Side-chain swaps in a nanobody designed against bacterial serine acetyltransferase

The starting design was a 119-residue nanobody (VHH) modelled against a surface of bacterial serine acetyltransferase made up mostly of loops.

Target sequence: MIVIRLYRIGNLLHRKSWFRLAKLVSYLNRFLFAVWLPSSAKIGRNFKLGYGGLGVVIHKDAIIGDNVLIAQNVTIGRNFGDKKVPVIGNDVYVGTGSVIFGEITIGNNVIIGSNTLVNKSIPDNTTVVGNPMKIIQSNRIKKYYELDTKTDPCKKTVLKNH

Starting nanobody: EVQLVESGGGVVQPGGSLRLSCAASGFTFRYIFDYWYRQAAGIERELIASIDMGGVTFYVDSVKGRFTISRDNSENTMYLQMNSLRAEDTGLYYCATGVMYGFRIKQVWGQGTLVTVSS

A model of the two together, with the target as the first chain:
């Protein structure tokens, strides 16, 4: 995916302290694909964006682990007054239209349903939905990419995009 | 590098209390979730409580109101106060924390402390 390849190039430039070029890459992504994916964000391996990240906004200081999928129209931002921004663990799915903000931690193997307001930390192996956010499943074993759509109602309910 | 050591397990009667401790060593503790898990015989390990970097706690329904997670940053130690213990609380209790390696968050686990609730 070209959006992610551009981010990886920009991130490499940022790590080499070529900040102006790194920022230019971020603005190219914004201009060409309507995605704000700053070169300074720290994102792990196998990162995926739904619909090329259309309408995705990620804070410049965000930390995101491995095997994370972020659907379209997701915002990851800072709460007004906080010094820090969300930290997202590994194997996380974020459904379309969800907003994640504040000095919070999203654990490993978390599923966030569509249009969910995430303003509280979410522990490992948890599925959340809604506004206000509600936990609908705890101690889930299978990762979002391991769910069988035919037999798992969680995937049918929260993982509609692709 | 990073090591977690649980202590405070033992044998207790139903209705009794125990306080588990989890001491961290080999690092300066940094701002991720701290967890307590338990594992009963023949069952997969389950999360029972967590505390985030801002002190916000989460409990599963089976322990809510009976267990309290806390953290003492000056001692680099996390605790689990277990009250009103039941036979089904018997199991091996693990503490866990996330540690940042570059862009990745990795779980670090203790070796576990055994809690037995029996008459």
């Amino acid at each position: 995916m070209i959006v992610i390849r551009l981010y990886r190039i920009g991130n490499l430039l940022h790590r080499k302290s070529w900040f102006r070029l790194a920022k230019l890459v971020s603005y190219l992504n914004r201009f060409l694909f309507a995605v704000w994916l700053p070169s300074s964000a720290k994102i792990g391996r196998n990162f995926k964006l739904g619909y090329g990240g259309l309408g995705v906004v990620i804070h410049k200081d965000a930390i995101i682990g491995d095997n994370v999928l972020i659907a379209q129209n997701v915002t990851i931002g800072r709460n007004f007054g906080d010094k820090k921004v969300p930290v997202i663990g590994n194997d996380v799915y974020v459904g379309t239209g969800s907003v994640i903000f504040g000095e919070i931690t999203i654990g490993n193997n978390v599923i966030i349903g569509s249009n969910t307001l995430v303003n509280k930390s979410i522990p490992d192996n948890t599925t959340v939905v809604g506004n206000p956010m509600k936990i609908i499943q705890s101690n889930r074993i299978k990762k979002y990419y391991e769910l069988d759509t035919k037999t798992d109602p969680c995937k049918k309910t929260v993982l509609k995009n692709h | 590098e990073v090591q977690l050591v649980e202590s405070g397990g033992g044998v207790v009667q139903p209705g009794g209390s125990l306080r588990l401790s989890c001491a961290a060593s080999g690092f300066t503790f940094r701002y991720i979730f701290d967890y307590w898990y338990r594992q009963a015989a023949g069952i997969e390990r389950e999360l029972i409580a967590s505390i985030d970097m801002g002190g916000v706690t989460f409990y599963v329904d089976s322990v809510k109101g009976r267990f309290t997670i806390s953290r003492d940053n000056s001692e680099n130690t996390m605790y689990l106060q277990m009250n009103s213990l039941r036979a089904e609380d018997t199991g091996l209790y693990y503490c866990a924390t996330g540690v940042m390696y570059g862009f990745r968050i990795k779980q670090v686990w203790g070796q576990g402390t055994l809690v037995t609730v029996s008459s």

All structures and effects on binding described here came from a structure prediction model, so they are plausible guesses rather than measurements. Residues are numbered sequentially along each chain, not by an antibody scheme.

The nanobody used its three complementarity-determining regions (CDRs) and part of its framework. In CDR1, F33 lay against target T105, G107, I122 and P123, while Y35 rested on target P123 and D124. Binder Y35, Y37 and Q107 all formed hydrogen bonds to that aspartate. In CDR2, D52 was hydrogen-bonded to target S121, and F58 covered target P123 and I135. CDR3 reached target I63 through M100, R15 and K42 through F103, D66 through R104, and N90 through I105. Framework residues E44 and L47 extended the interface to target I141 and N139, respectively.

Trial 1. The swap V56D, in CDR2, ranked about level with the starting design. Neither the valine nor the aspartate kept up any contact with the target, which probably explains why a new charge made so little difference. The swap was not kept.

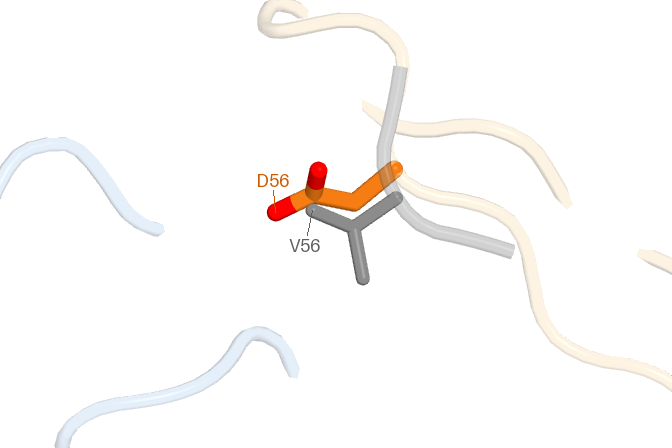
Binder swap V56D, with the old side chain in gray and the new one in orange; target residues, blue in the close-ups, are too distant to appear here. Throughout, dashed lines are the polar contacts of just the one model drawn; the text counts only contacts that most of the models share.

Trial 2. F33I, in CDR1, made the nanobody more likely to bind than the starting design, by the model. The phenylalanine had spread across target T105, G107, I122 and P123, whereas the isoleucine sat against T105 and S121. Nearby, binder Y31 gained a backbone hydrogen bond to target T105. A smaller side chain that was still nonpolar may have let the loop settle more closely against the target. This variant became the best design so far.

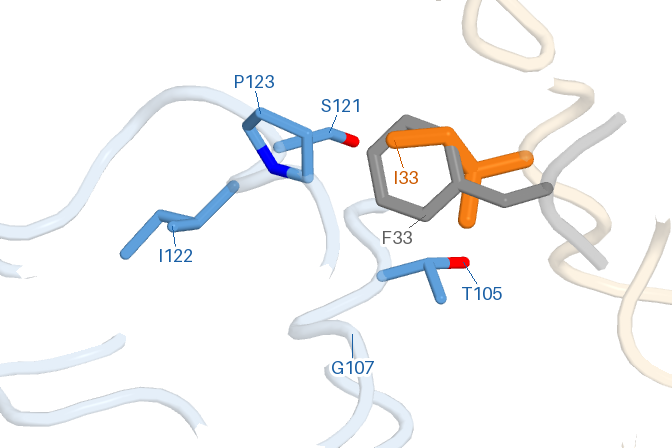
Binder swap F33I among target T105, G107, S121, I122 and P123.

Trial 3. With R104L, in CDR3, the nanobody ranked far below the best design so far. The arginine had formed a salt bridge with target D66 and lain against target R45, despite their shared positive charge. With leucine, the model could no longer place the nanobody reliably. Leucine cannot pair with a carboxylate, so the salt bridge was probably worth more than any relief from repulsion.

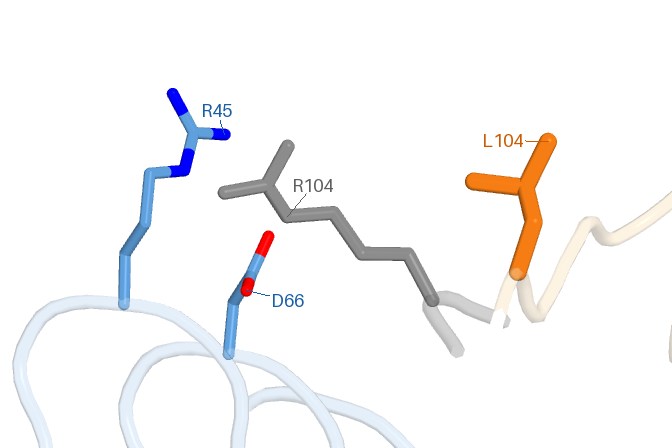
Binder swap R104L, overlaid on the earlier design's pose, beside target R45 and D66.

Trial 4. The model judged F103E, in CDR3, far less likely to bind than the best design so far. In that design the ring rested on target K42 and I43, but the glutamate variant had no dependable position on the target. An acid might have been expected to pair with the lysine. One possibility is that the cost of stripping water from a carboxylate outweighed any such attraction.

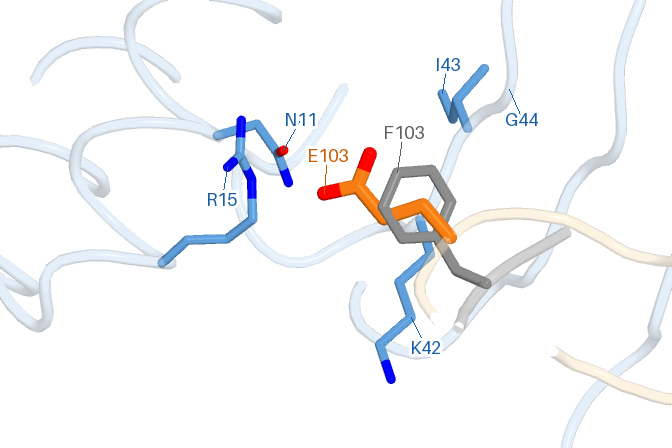
Binder swap F103E with target N11, R15, K42, I43 and G44.

Trial 5. R104M, in CDR3, ranked far lower than the best design so far, and its placement was uncertain. Methionine is long and flexible enough to imitate the part of arginine that lay along target R45, but it offers no charge to target D66. The result suggested that reach alone was insufficient here.

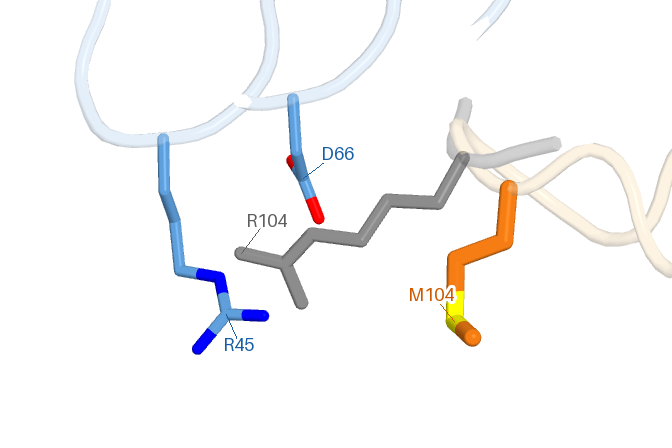
Binder swap R104M next to target R45 and D66.

Trial 6. The CDR1 swap R30D left the nanobody far less likely to bind than the best design so far, according to the model. The arginine had made no persistent contact with the target, and the variant could not be placed with confidence, so the contacts did not explain the loss. Reversing the charge may have altered the loop's shape or its longer-range electrostatics.

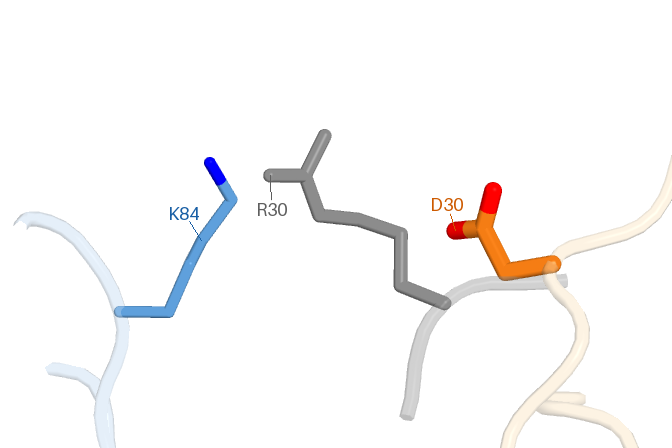
Binder swap R30D, superimposed on the earlier design's pose, with target K84.

Trial 7. D52F, in CDR2, fell far below the best design so far in rank. The aspartate had sat against target S121 and formed a hydrogen bond with it, whereas the variant found no convincing binding position. Phenylalanine's side chain cannot make that bond and needs much more room, so both lost polarity and crowding could have contributed.

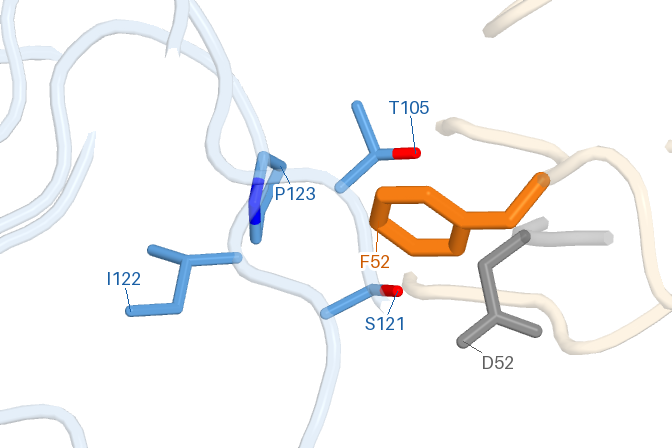
Binder swap D52F near target T105, S121, I122 and P123.

Trial 8. By the model, R104E in CDR3 was far less likely to bind than the best design so far. No reliable complex emerged. Glutamate could in principle have attracted target R45, but it also put a negative charge where arginine had paired with target D66. Together with the leucine and methionine results, this pointed to D66 as the partner that mattered.

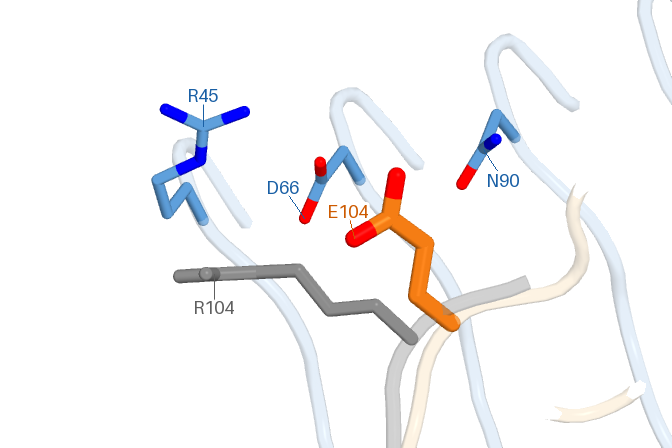
Binder swap R104E with target R45, D66 and N90.

Trial 9. M100S, in CDR3, ranked lower than the best design so far. Methionine had pressed against target I63, which the serine only grazed. A short polar side chain covers an isoleucine poorly, so the loss of hydrophobic contact was the likely cause.

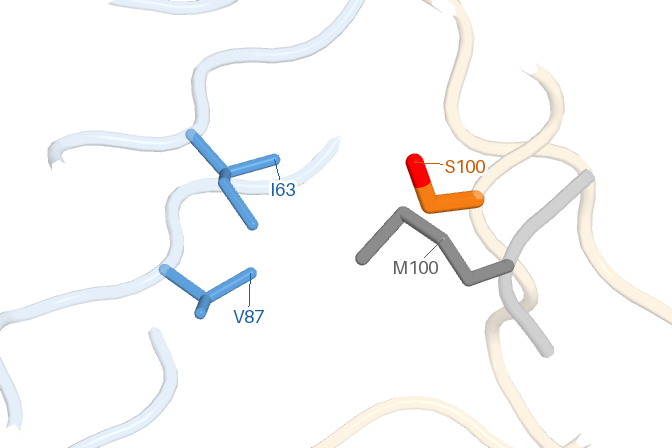
Binder swap M100S beside target I63 and V87.

Trial 10. Making the CDR1 swap Y31K lowered the predicted likelihood of binding relative to the best design so far. The tyrosine had lain against target K84 and V87 and made a backbone hydrogen bond to target T105. The model was unsure where the lysine variant sat. Lysine lacks the broad face of a ring and would bring positive charge toward target K84, and either could have been unfavorable.

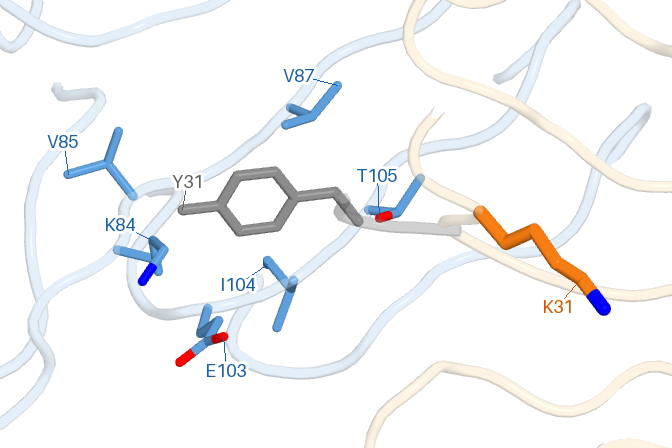
Binder swap Y31K, set onto the earlier design's pose, with target residues including K84, V87 and T105.

Trial 11. Y31M/F58G/R104Q, a swap in each CDR, ranked far lower than the best design so far and gave no trustworthy placement. It removed the ring that met target K84 and V87, the ring that covered target P123 and I135, and the charge that paired with target D66. Any of these losses could have hurt, and their shares could not be separated.

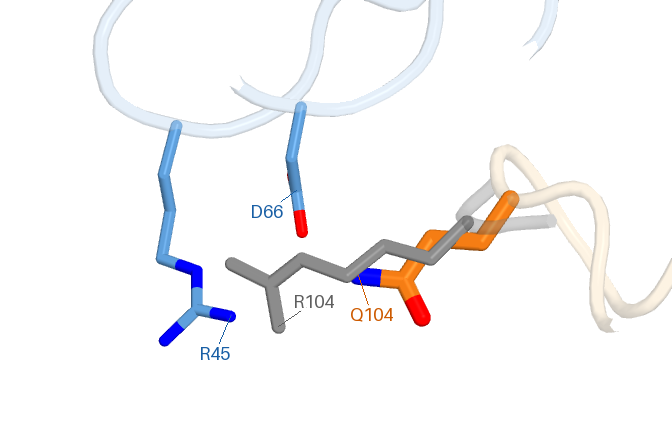
Binder swap R104Q from the combined variant, overlaid on the earlier design's pose, with target R45 and D66.

Trial 12. The model rated F103D, in CDR3, less likely to bind than the best design so far. The ring that had met target K42 and I43 was gone, and the complex was too uncertain to reveal new contacts. The drop was smaller than with glutamate, but both results suggested that an acid was a poor replacement here, even with a target lysine nearby.

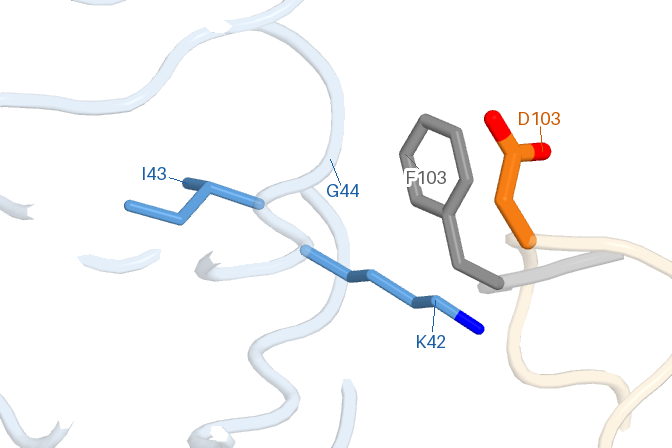
Binder swap F103D alongside target K42, I43 and G44.

Trial 13. F58D, in CDR2, ranked far beneath the best design so far. The phenylalanine had covered target P123 and the strand residue I135, and with aspartate the nanobody had no well-defined position. Proline and isoleucine form a nonpolar patch that suits an aromatic ring and presumably had little to offer a small charged group.

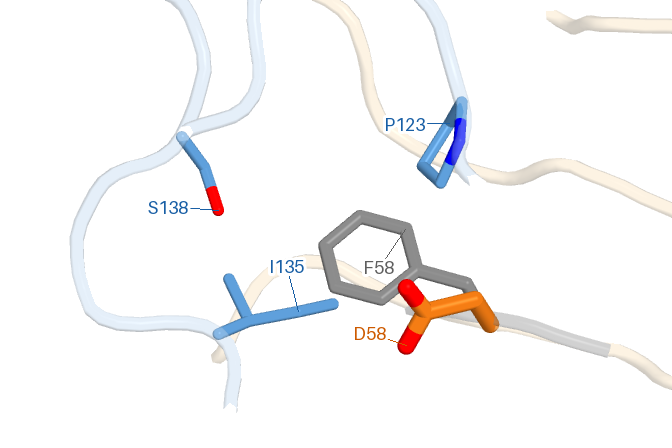
Binder swap F58D, superimposed on the earlier design's pose, near target P123, I135 and S138.

Trial 14. With G98N, in CDR3, the nanobody was far more likely to bind than the best design so far, by the model. Glycine had made no lasting contact, whereas the asparagine formed a hydrogen bond to target N108. The interface also shifted elsewhere. Binder I32 took over from Y31 the backbone hydrogen bond to target T105 and settled against target V87, while binder Y37 gained a hydrogen bond to target N125. Binder L47 no longer rested on target P123, nor binder R104 on target R45. The gain may have owed as much to this reseating as to the asparagine's own bond. G98N was carried forward with F33I.

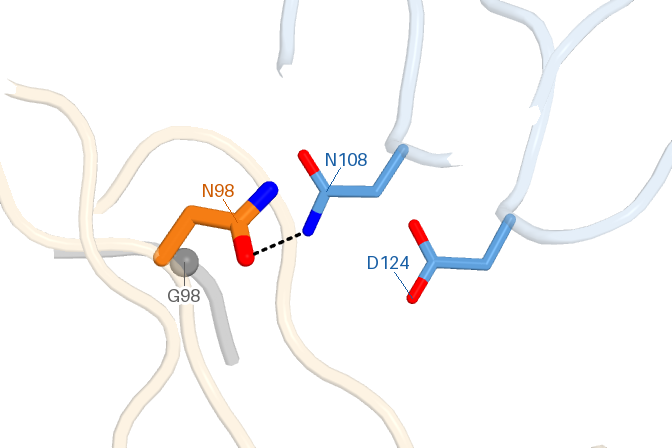
Binder swap G98N with target N108 and D124.

Trial 15. I105L, in CDR3, ranked lower than the best design so far. The backbone hydrogen bond to target N90 survived, but the side chain traded target I63 for V87 and G89, and binder L47 regained its contact with target P123. Leucine and isoleucine are the same size, so the loss of branching next to the backbone may have changed how the loop sat.

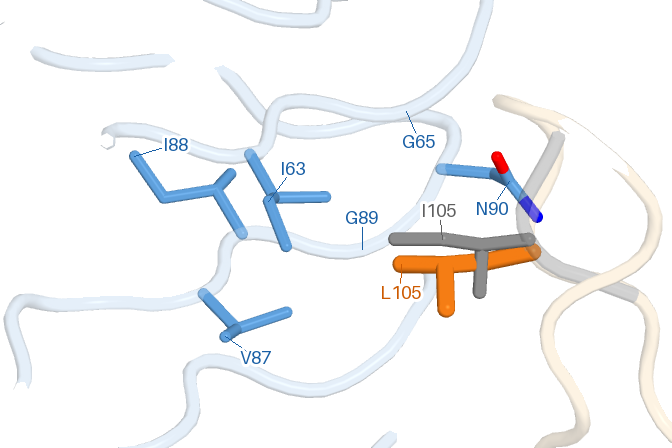
Binder swap I105L among target residues including I63, V87, G89 and N90.

Trial 16. The combination I32L/I33M/F103S, spanning CDR1 and CDR3, ranked higher than the best design so far. Binder L32 kept the contact with target V87 and the backbone hydrogen bond to target T105, though it no longer lay against that threonine. Binder M33 rested on T105 as the isoleucine had. Binder F103, which by then met target N11, R15 and K42, gave way to a serine that only brushed K42. These contacts did not explain the gain, and no single swap could be credited. The ring at binder position 103 was evidently dispensable in this setting, hinting that the earlier acids had suffered from their charge. All three swaps were kept.

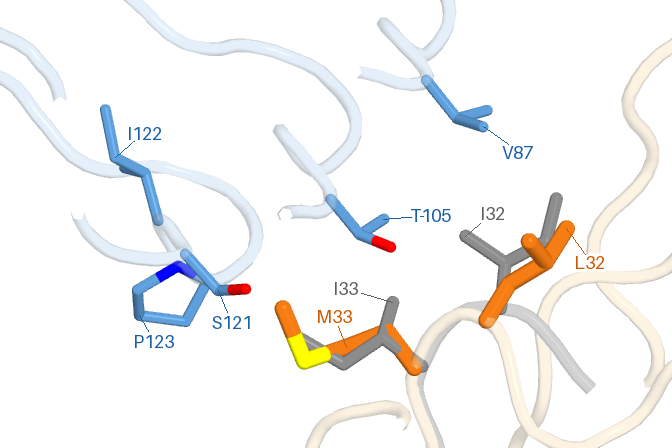
Binder swaps I32L/I33M with target V87, T105, S121, I122 and P123.

Trial 17. By the model, I105V in CDR3 was about as likely to bind as the best design so far. Both residues made the backbone hydrogen bond to target N90 and no other steady contact. Valine branches next to the backbone as isoleucine does, which may be why it was tolerated where leucine, in an earlier background, was not. The isoleucine was retained.

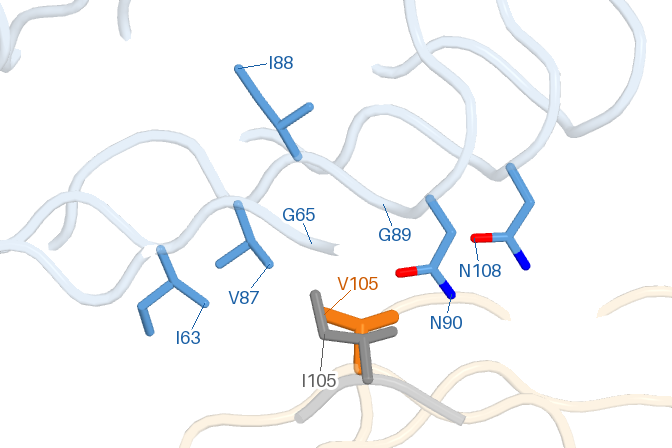
Binder swap I105V near target residues including I63, V87, N90 and N108.

Trial 18. S50N/D52N/N98Y, across CDR2 and CDR3, ranked far lower than the best design so far. Beforehand, binder D52 had been hydrogen-bonded to target S121, binder S50 had just reached target P123, and binder N98 had come to touch target N108 and D124 only lightly. The variant could not be positioned reliably. Added bulk at positions 50 and 98 or the loss of charge at 52 might have been responsible, but the trial did not distinguish among them. The swaps were discarded.

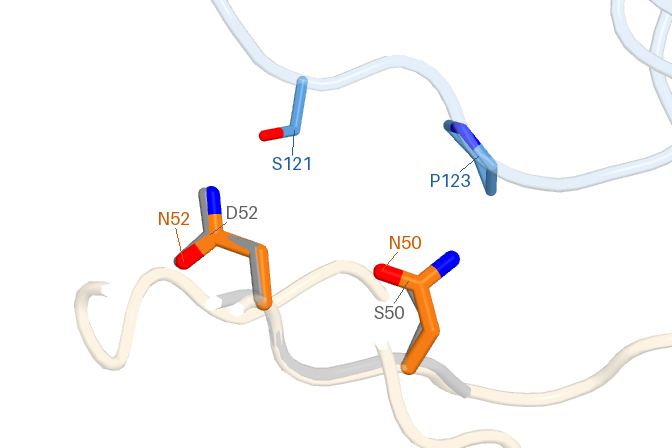
Binder swaps S50N/D52N, set onto the earlier design's pose, beside target S121 and P123.

The best design overall came from trial 16 and differed from the start by I32L/F33M/G98N/F103S. It ranked far higher than the starting nanobody, and its interface was predicted with confidence.

Final nanobody: EVQLVESGGGVVQPGGSLRLSCAASGFTFRYLMDYWYRQAAGIERELIASIDMGGVTFYVDSVKGRFTISRDNSENTMYLQMNSLRAEDTGLYYCATNVMYGSRIKQVWGQGTLVTVSS

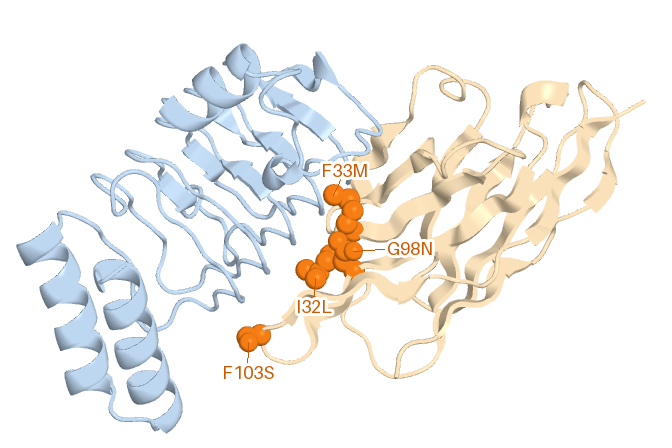
The whole final complex, with the target in pale blue, the binder in pale orange and the side chains that differ from the start as orange spheres.

Against this target, the predictions favored a binder that combined specific polar partners with cover for small nonpolar patches. The best-supported polar choices were arginine at binder position 104, facing target D66, and aspartate at 52, facing target S121. Asparagine at 98, near target N108, brought the largest gain, although its hydrogen bond did not persist in the final design. Binder Y35, Y37 and Q107 were hydrogen-bonded to target D124 in both the starting and final designs, but were never varied.

For nonpolar contact, the model preferred an aromatic ring at binder position 58 over target P123 and I135, and a long hydrophobic side chain at 100 against target I63. Aliphatic residues suited 32 and 33, where CDR1 met target V87 and made a backbone hydrogen bond to target T105. Isoleucine or valine suited binder position 105, beside target N90.

The predictions argued against acids at binder positions 30, 58, 103 and 104, neutral replacements for R104, a bulky ring at 52, lysine at 31, serine at 100 and leucine at 105. A nearby positive charge on the target was not, by itself, a good reason to add an acid to the binder.